Side-chain changes in a nanobody modelled against a peptidyl-prolyl isomerase

The target is a eukaryotic peptidyl-prolyl cis-trans isomerase, an enzyme that speeds rotation about the peptide bond preceding proline.

Target sequence: MSVTLHTTRGDIKLEIFCESVPKTAENFLALCASDYYNGSPFHRMIPGFMVQTGSPASDPKSKTSASIYDTPNQLFEDEIRPALRHNARGIVSMANKGAHSNGSQFFITFAPAPHLDGKNTVFGKVLEGTEVLDELEKLEVDKKSRPKERVEIKDVTMHANPLAE

Starting nanobody sequence: QVQLQESGGGLVQAGGSLRLSCAVSGSVFIIDSADWYRQAPGKQRELVASLYSDGRTDYADSVKGRFTITRDNAKNTVYLQMNSLKPEDTAVYYCHAYLTRLDRVPESFEYWGQGTQVTVSS

Modelled complex:
């Protein structure tokens, strides 16, 4: 399954690994389908590392990370798969604040980040829109790596698998 | 855990040069930003130089053209090159940084060093 993030800097198309990480994929796709990510800023960007998004637009401080699941604090368990690694630019992975604390926030790598393997759930990869990643990586940031110019996910288009018919 | 440790301070004659180093120990981090502050006796701590993760730098007016902040990612070290030193540059110099700890990604935390004395004699 794939989705397109329509950002204020252009489109990023993601493959979502539904079979490998079914709980993480269900959460992400449900949040996309419910317009939860609409207006979500790219609120943290570190050149040579990653860009982070997925806090709802209703939280201007970008601190909210909550899943669809009815659990304490709306957080859910990691889905670590040895075959899914932070080994390239364009890996899509869940942000967290320790083991088993996945919510809505996620990041896209700018470079291999093998120190995250076994810690953050990899659930997708960028298929198209690497030029948008290049633009995000050039944003001016403050001392906490927060972009000074607002760049956001405008909305999300969900696709059937483009290679399956 | 993560610590900042300054070195390179000392006594130097006016017009001389020093290079301060701020080594970041604890090996599992990314530098979001680094700064040098200084505090002279009886004065408030002041920002001297800043380096951002996007590579931009800023300097206090009193040091522009004389001081340069840089970093060496391979050594996890931030430097302050101080040229054309003046007696008014005499202060304790502090390293300050926001770091993304690689065991708590993605989140940044604030850290301070213990300071290093720079004394510029006339």
């Amino acid at each position: 399954m794939s989705v397109t993030l329509h950002t204020t800097r252009g489109d990023i198309k993601l493959e979502i690994f539904c079979e490998s990480v079914p709980k993480t994929a269900e959460n992400f796709l449900a949040l996309c389908a419910s317009d939860y990510y609409n207006g979500s800023p790219f609120h943290r960007m570190i050149p040579g590392f990653m860009v982070q998004t997925g806090s709802p637009a209703s939280d201007p401080k970008s601190k909210t990370s909550a899943s669809i699941y009815d659990t304490p604090n709306q957080l859910f368990e990691d889905e670590i798969r040895p075959a899914l690694r932070h080994n390239a630019r364009g890996i899509v992975s869940m942000a967290n604040k320790g083991a088993h604390s996945n919510g809505s926030q996620f990041f896209i790598t700018f470079a291999p980040a093998p120190h995250l393997d076994g810690k953050n759930t990899v659930f997708g990869k960028v298929l198209e829109g690497t030029e948008v990643l290049d633009e995000l990586e050039k944003l001016e940031v403050d001392k906490k790596s927060r972009p000074k110019e607002r760049v956001e996910i405008k909305d999300v288009t969900m696709h059937a698998n483009p290679l399956a018919e | 855990q993560v610590q900042l440790q300054e070195s390179g301070g000392g006594l130097v004659q006016a017009g001389g040069s020093l290079r301060l180093s701020c080594a970041v120990s604890g090996s599992v981090f990314i530098i979001d930003s680094a700064d040098w502050y200084r505090q002279a006796p009886g004065k408030q701590r002041e920002l001297v130089a800043s380096l951002y993760s996007d590579g931009r730098t800023d300097y206090a007016d009193s040091v522009k053209g004389r001081f340069t902040i840089t970093r060496d990612n391979a050594k996890n070290t931030v430097y302050l090159q101080m040229n054309s030193l003046k007696p008014e540059d005499t202060a304790v110099y502090y390293c300050h940084a926001y770091l993304t700890r690689l065991d708590r990604v993605p989140e940044s935390f604030e850290y301070w060093g213990q300071g290093t004395q720079v004394t510029v004699s006339s």

The site spans a strand surface bearing target Arg44, Ile46, Phe49 and Gln52, a helical patch at His115 and Leu116, and nearby loops, including the charged stretch from Glu140 to Ser145. Numbering is sequential along each chain and follows no antibody scheme. All structures and outcomes here are computed, and none is measured in an assay.

The first variant has asparagine in place of binder Asp32 in CDR1 and aspartate in place of Ser108 in CDR3. Asp32 forms a salt bridge with target Arg44, while Ser108 only grazes Arg44 and Lys144. Predicted affinity is far lower than for the starting design, which remains the running best. Asn32 hydrogen-bonds to target Ser145, and Asp108 takes over the pairing with Arg44. The relocated salt bridge appears to be no substitute, although this variant cannot separate the two changes.

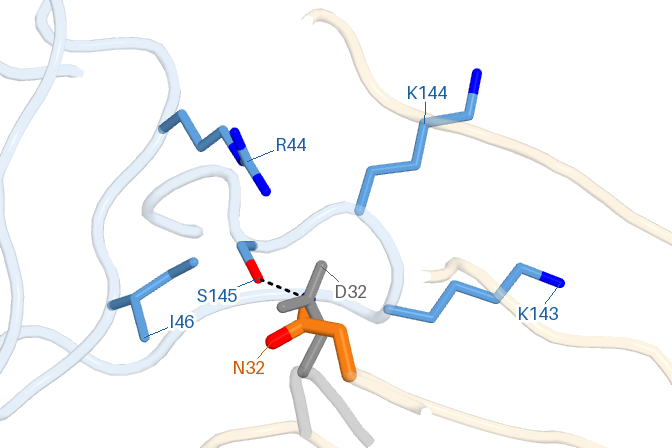
Asparagine (orange) in place of binder Asp32 (gray), with target Arg44, Ile46 and Ser145 among the residues in blue. These views use one predicted model apiece and draw its polar contacts as dashes; the description keeps to bonds found in a majority of the models.

The next variant puts asparagine in place of binder Ser108, beside target Arg44 and Lys144. For this change, predicted binding is much lower. The model finds no reliable pose, so the idea that a larger side chain crowds this spot is only an inference.

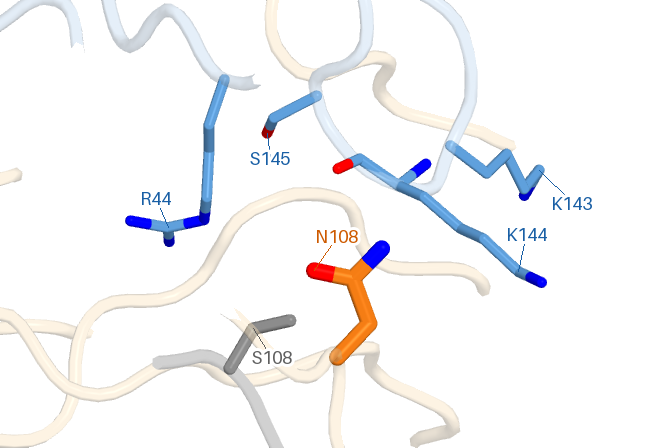
Asparagine in place of binder Ser108, with target Arg44 and Lys144.

In CDR2, histidine is tried in place of binder Arg56. The arginine packs and forms a salt bridge with target Glu140, hydrogen-bonds to the Val141 backbone, and lies near the like-charged Lys148. Should histidine be adopted, the target is expected to be held far more weakly. No dependable pose emerges, leaving open whether the lost contacts or the ring itself is responsible.

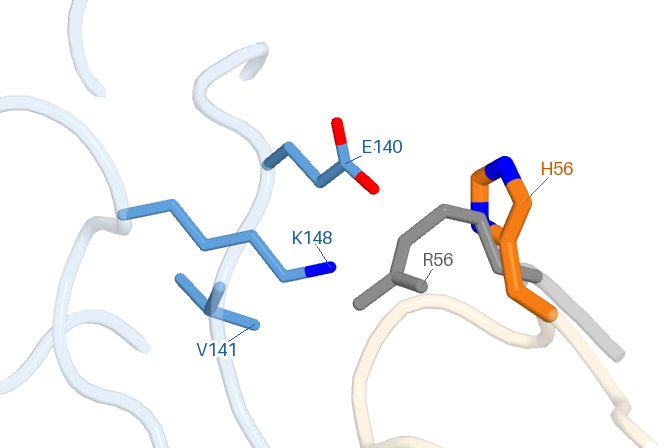
Histidine in place of binder Arg56, with target Glu140, Val141 and Lys148.

Another CDR2 variant has methionine in place of binder Asp54, which rests on target Val141 and hydrogen-bonds to its backbone. Relative to the running best, methionine makes the modelled interaction much weaker. The complex cannot be placed with confidence. A long, nonpolar side chain may be a poor match for this polar loop edge.

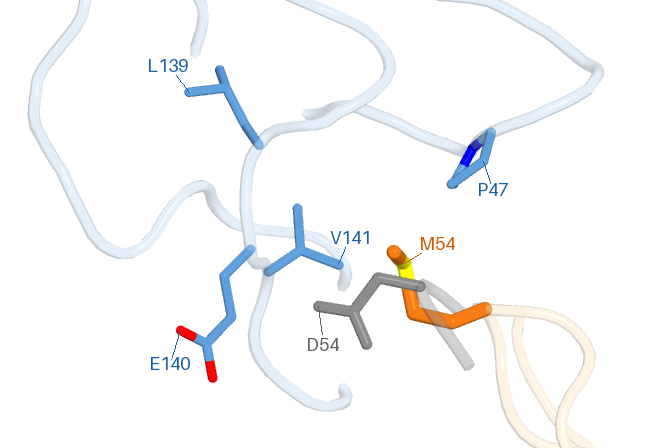
Methionine in place of binder Asp54, with target Leu139, Glu140 and Val141.

Histidine in place of binder Asp54 alters the same contact with target Val141. Predicted affinity is similar to that of the running best, which is retained. His54 lies against Glu140 and Val141 without the backbone hydrogen bond, and binder Arg56 loses its packing on Glu140 and its own bond to Val141. Position 54 thus seems able to do without a negative charge, perhaps provided it stays polar.

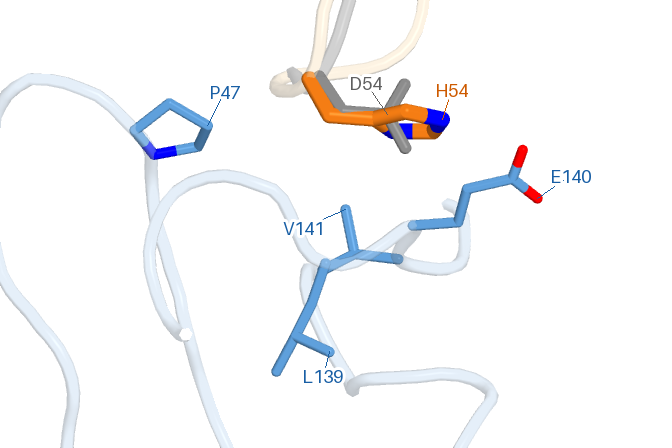
Histidine in place of binder Asp54, with target Glu140 and Val141.

Asparagine in place of binder Asp32, the partner of target Arg44, is next tested alone. Computed binding is far lower. Asn32 again bonds to target Ser145 and makes no salt bridge, and binder Thr100 stops packing on Arg44. Because asparagine is nearly the same size as aspartate, the missing charge is the likely cause.

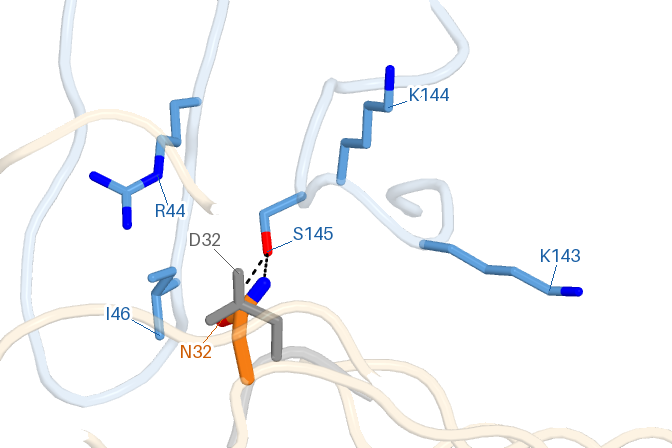
Asparagine in place of binder Asp32, with target Arg44, Ile46 and Ser145.

The following variant has glutamate in place of binder Ser108, at the fringe of target Arg44 and Lys144. With it, the target is predicted to be held much more weakly, and the binding geometry is uncertain. An acid might seem suited to these basic neighbours, but added bulk may outweigh any attraction.

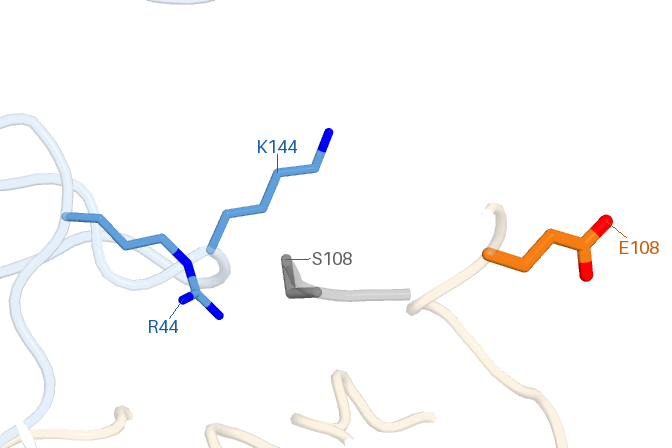
Glutamate in place of binder Ser108, laid onto the earlier design's pose, with target Arg44 and Lys144.

Tryptophan is then placed in CDR2 in place of binder Tyr52, which lies against target Asp142 and Lys143. The modelled interaction is neither stronger nor weaker, and tyrosine stays. Trp52 covers the same residues, while binder Ser53 loses a hydrogen bond to target Ser145 and binder Asp54 no longer packs on Val141. Either aromatic ring apparently supplies the flat surface this loop needs.

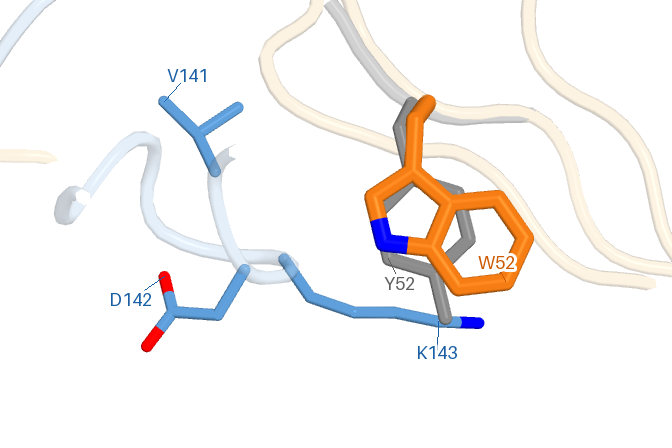
Tryptophan in place of binder Tyr52, with target Asp142 and Lys143.

Lysine in place of binder Arg56 changes the group facing target Glu140 and Val141. Predicted affinity is about the same, so arginine is kept. Lys56 retains only the salt bridge with Glu140, and the Ser53 bond and Asp54 packing again disappear. These peripheral contacts seem to contribute little.

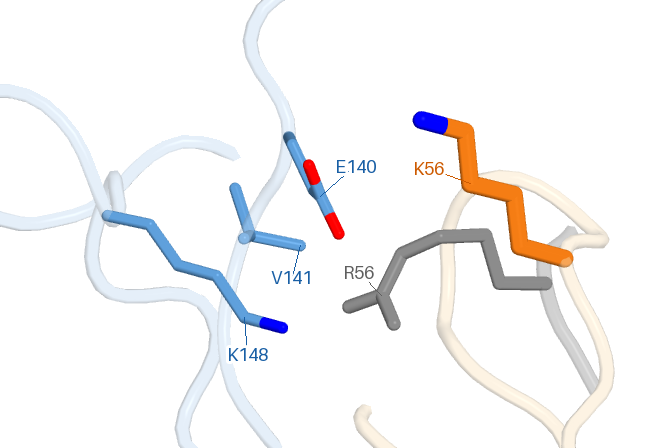
Lysine in place of binder Arg56, with target Glu140, Val141 and Lys148.

A further variant has glutamate in place of binder Tyr52, the ring against target Asp142 and Lys143. For this change, predicted binding is far lower, with no trustworthy pose. Glutamate removes the aromatic surface and could bring a negative charge close to Asp142, either of which might explain the drop.

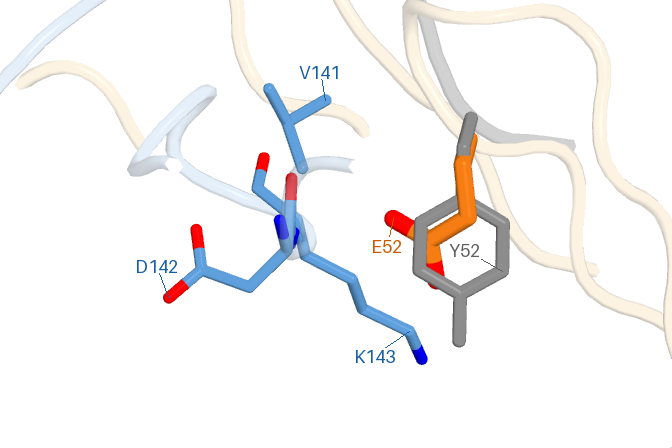
Glutamate in place of binder Tyr52, laid onto the earlier design's pose, with target Asp142 and Lys143.

Glutamate in place of binder Asp32 lengthens the side chain that pairs with target Arg44. With this change the target is expected to be held more tightly, and the variant becomes the running best. Glu32 keeps the salt bridge, packs on target Ile46 and hydrogen-bonds to Ser145. Elsewhere, binder Arg104 gains a bond to the target Lys97 backbone, and Thr100 loses its packing on Arg44. The extra methylene probably lets the acid reach new partners without giving up the arginine.

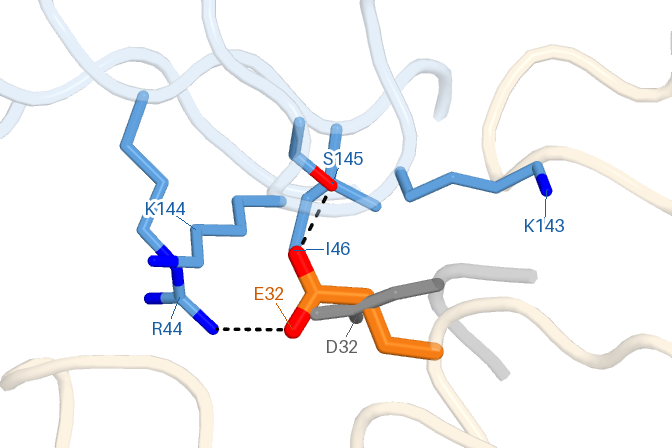
Glutamate in place of binder Asp32, with target Arg44, Ile46 and Ser145.

With Glu32 carried forward, aspartate is tried in place of binder Ser108, still barely in contact with target Arg44 and Lys144. Relative to the running best, the modelled interaction is much weaker, and no pose is well supported. As with asparagine and glutamate, a group larger than serine's hydroxyl may disturb this part of CDR3.

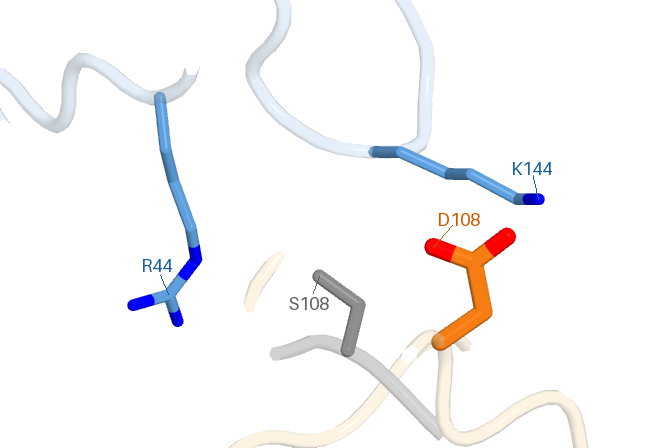
Aspartate in place of binder Ser108, laid onto the earlier design's pose, with target Arg44 and Lys144.

The next variant combines tyrosine in place of binder Arg56 with methionine in place of Pro106 in CDR3. Arg56 contacts target Glu140 and Val141, while Pro106 now rests on Lys97 and bonds through its backbone to Gln52. Predicted affinity is higher, and both changes enter the running best. Met106 packs on target Ala95 and makes a backbone hydrogen bond to Arg44. Tyr56 has no persistent target contact, and binder Ser53 and Asp54 let go of Ser145 and Val141. A better-seated CDR3 may outweigh the losses in CDR2, but neither change can be credited alone.

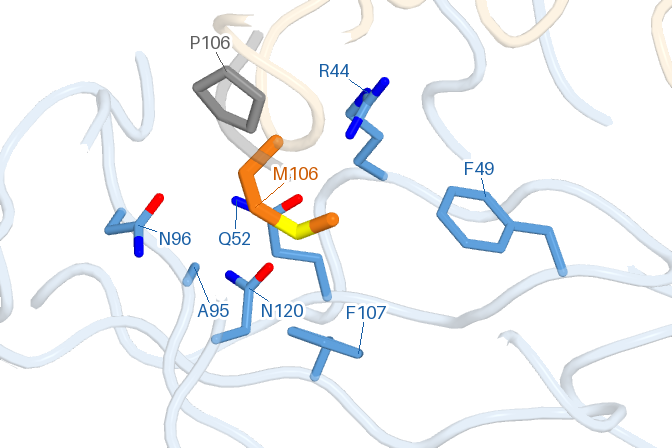
Methionine in place of binder Pro106, with target Arg44, Gln52, Ala95 and Phe107.

Proline in place of binder Met106 is then paired with asparagine in place of Ser108. Met106 touches target Ala95 and Arg44, and Ser108 now hydrogen-bonds to Arg44. For this pair, computed binding is far lower, and the model settles on no convincing arrangement. Asn108 was already unfavorable alone, so the result says little about proline.

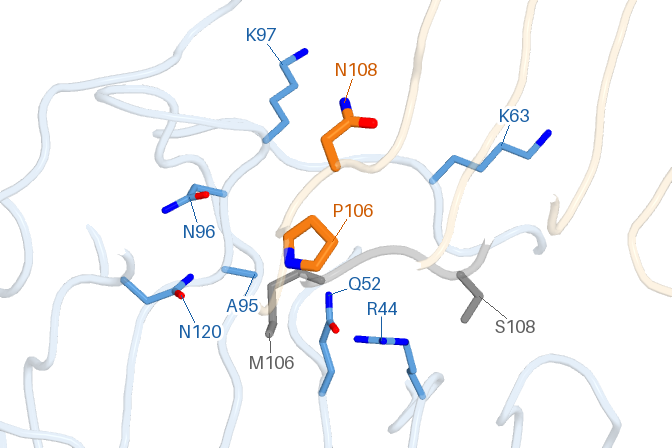
Proline in place of binder Met106 and asparagine in place of Ser108, with target Arg44, Gln52, Ala95 and Lys97.

Aspartate in place of binder Ser108 is retested in the current running best, where the serine bonds to target Arg44. The target is predicted to be held far more weakly, again without a reliable pose. The apparent preference for a small side chain here survives the change at position 106.

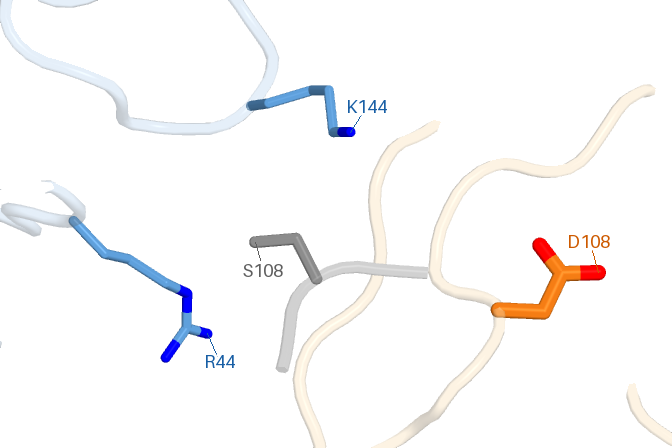
Aspartate in place of binder Ser108, laid onto the earlier design's pose, with target Arg44 and Lys144.

Also in CDR3, tyrosine is tried in place of binder Val105, which packs on target Leu116 and bonds through its backbone to Arg44. Tyrosine makes the modelled interaction stronger, and this variant becomes the running best. Tyr105 keeps those contacts, extends to target Phe49, His115 and Lys119, and hydrogen-bonds to the His115 backbone. The ring probably fills a largely nonpolar patch that valine only partly covers.

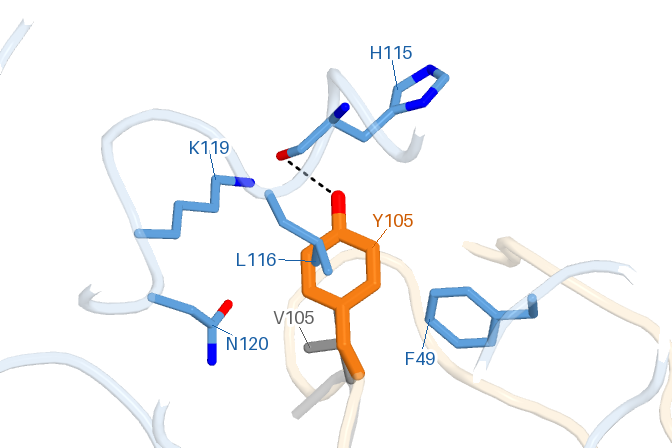
Tyrosine in place of binder Val105, with target Phe49, His115, Leu116 and Lys119.

This last variant is the best overall. It differs from the start by Glu32, Tyr56, Tyr105 and Met106, and its predicted binding is far stronger, with a confidently modelled interface.

Final nanobody sequence: QVQLQESGGGLVQAGGSLRLSCAVSGSVFIIESADWYRQAPGKQRELVASLYSDGYTDYADSVKGRFTITRDNAKNTVYLQMNSLKPEDTAVYYCHAYLTRLDRYMESFEYWGQGTQVTVSS

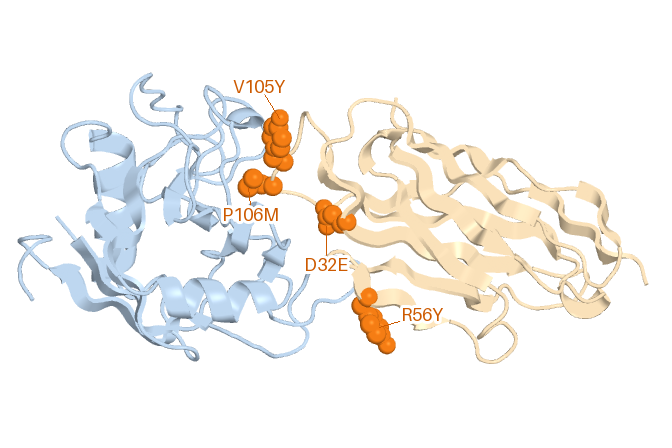
The final complex, with the target in pale blue, the binder in pale orange and the side chains that differ from the start as orange spheres.

The predictions favor a binder organized around target Arg44, which meets an acid at binder position 32, the hydroxyls of Thr100 and Ser108, and the CDR3 backbone. Glutamate is preferred at 32, and serine over every larger residue tried at 108. The target's nonpolar surface favors an aromatic ring at 105, against Phe49, His115 and Leu116, with binder Phe29 and Ile30 also meeting Phe49. Methionine at 106 lies against target Gln52, Ala95 and Phe107, though its benefit is not isolated. Around target Lys143, the models favor an aromatic residue at 52, alongside the untested contacts of binder Ser33, Asp35, Ser50 and Tyr98. Positions 54 and 56 make no steady contact in the final design, yet they do not accept every residue. The changes predicted to be worth avoiding are loss of the charge at 32, glutamate at 52, methionine at 54, histidine at 56, and asparagine or either acid at 108.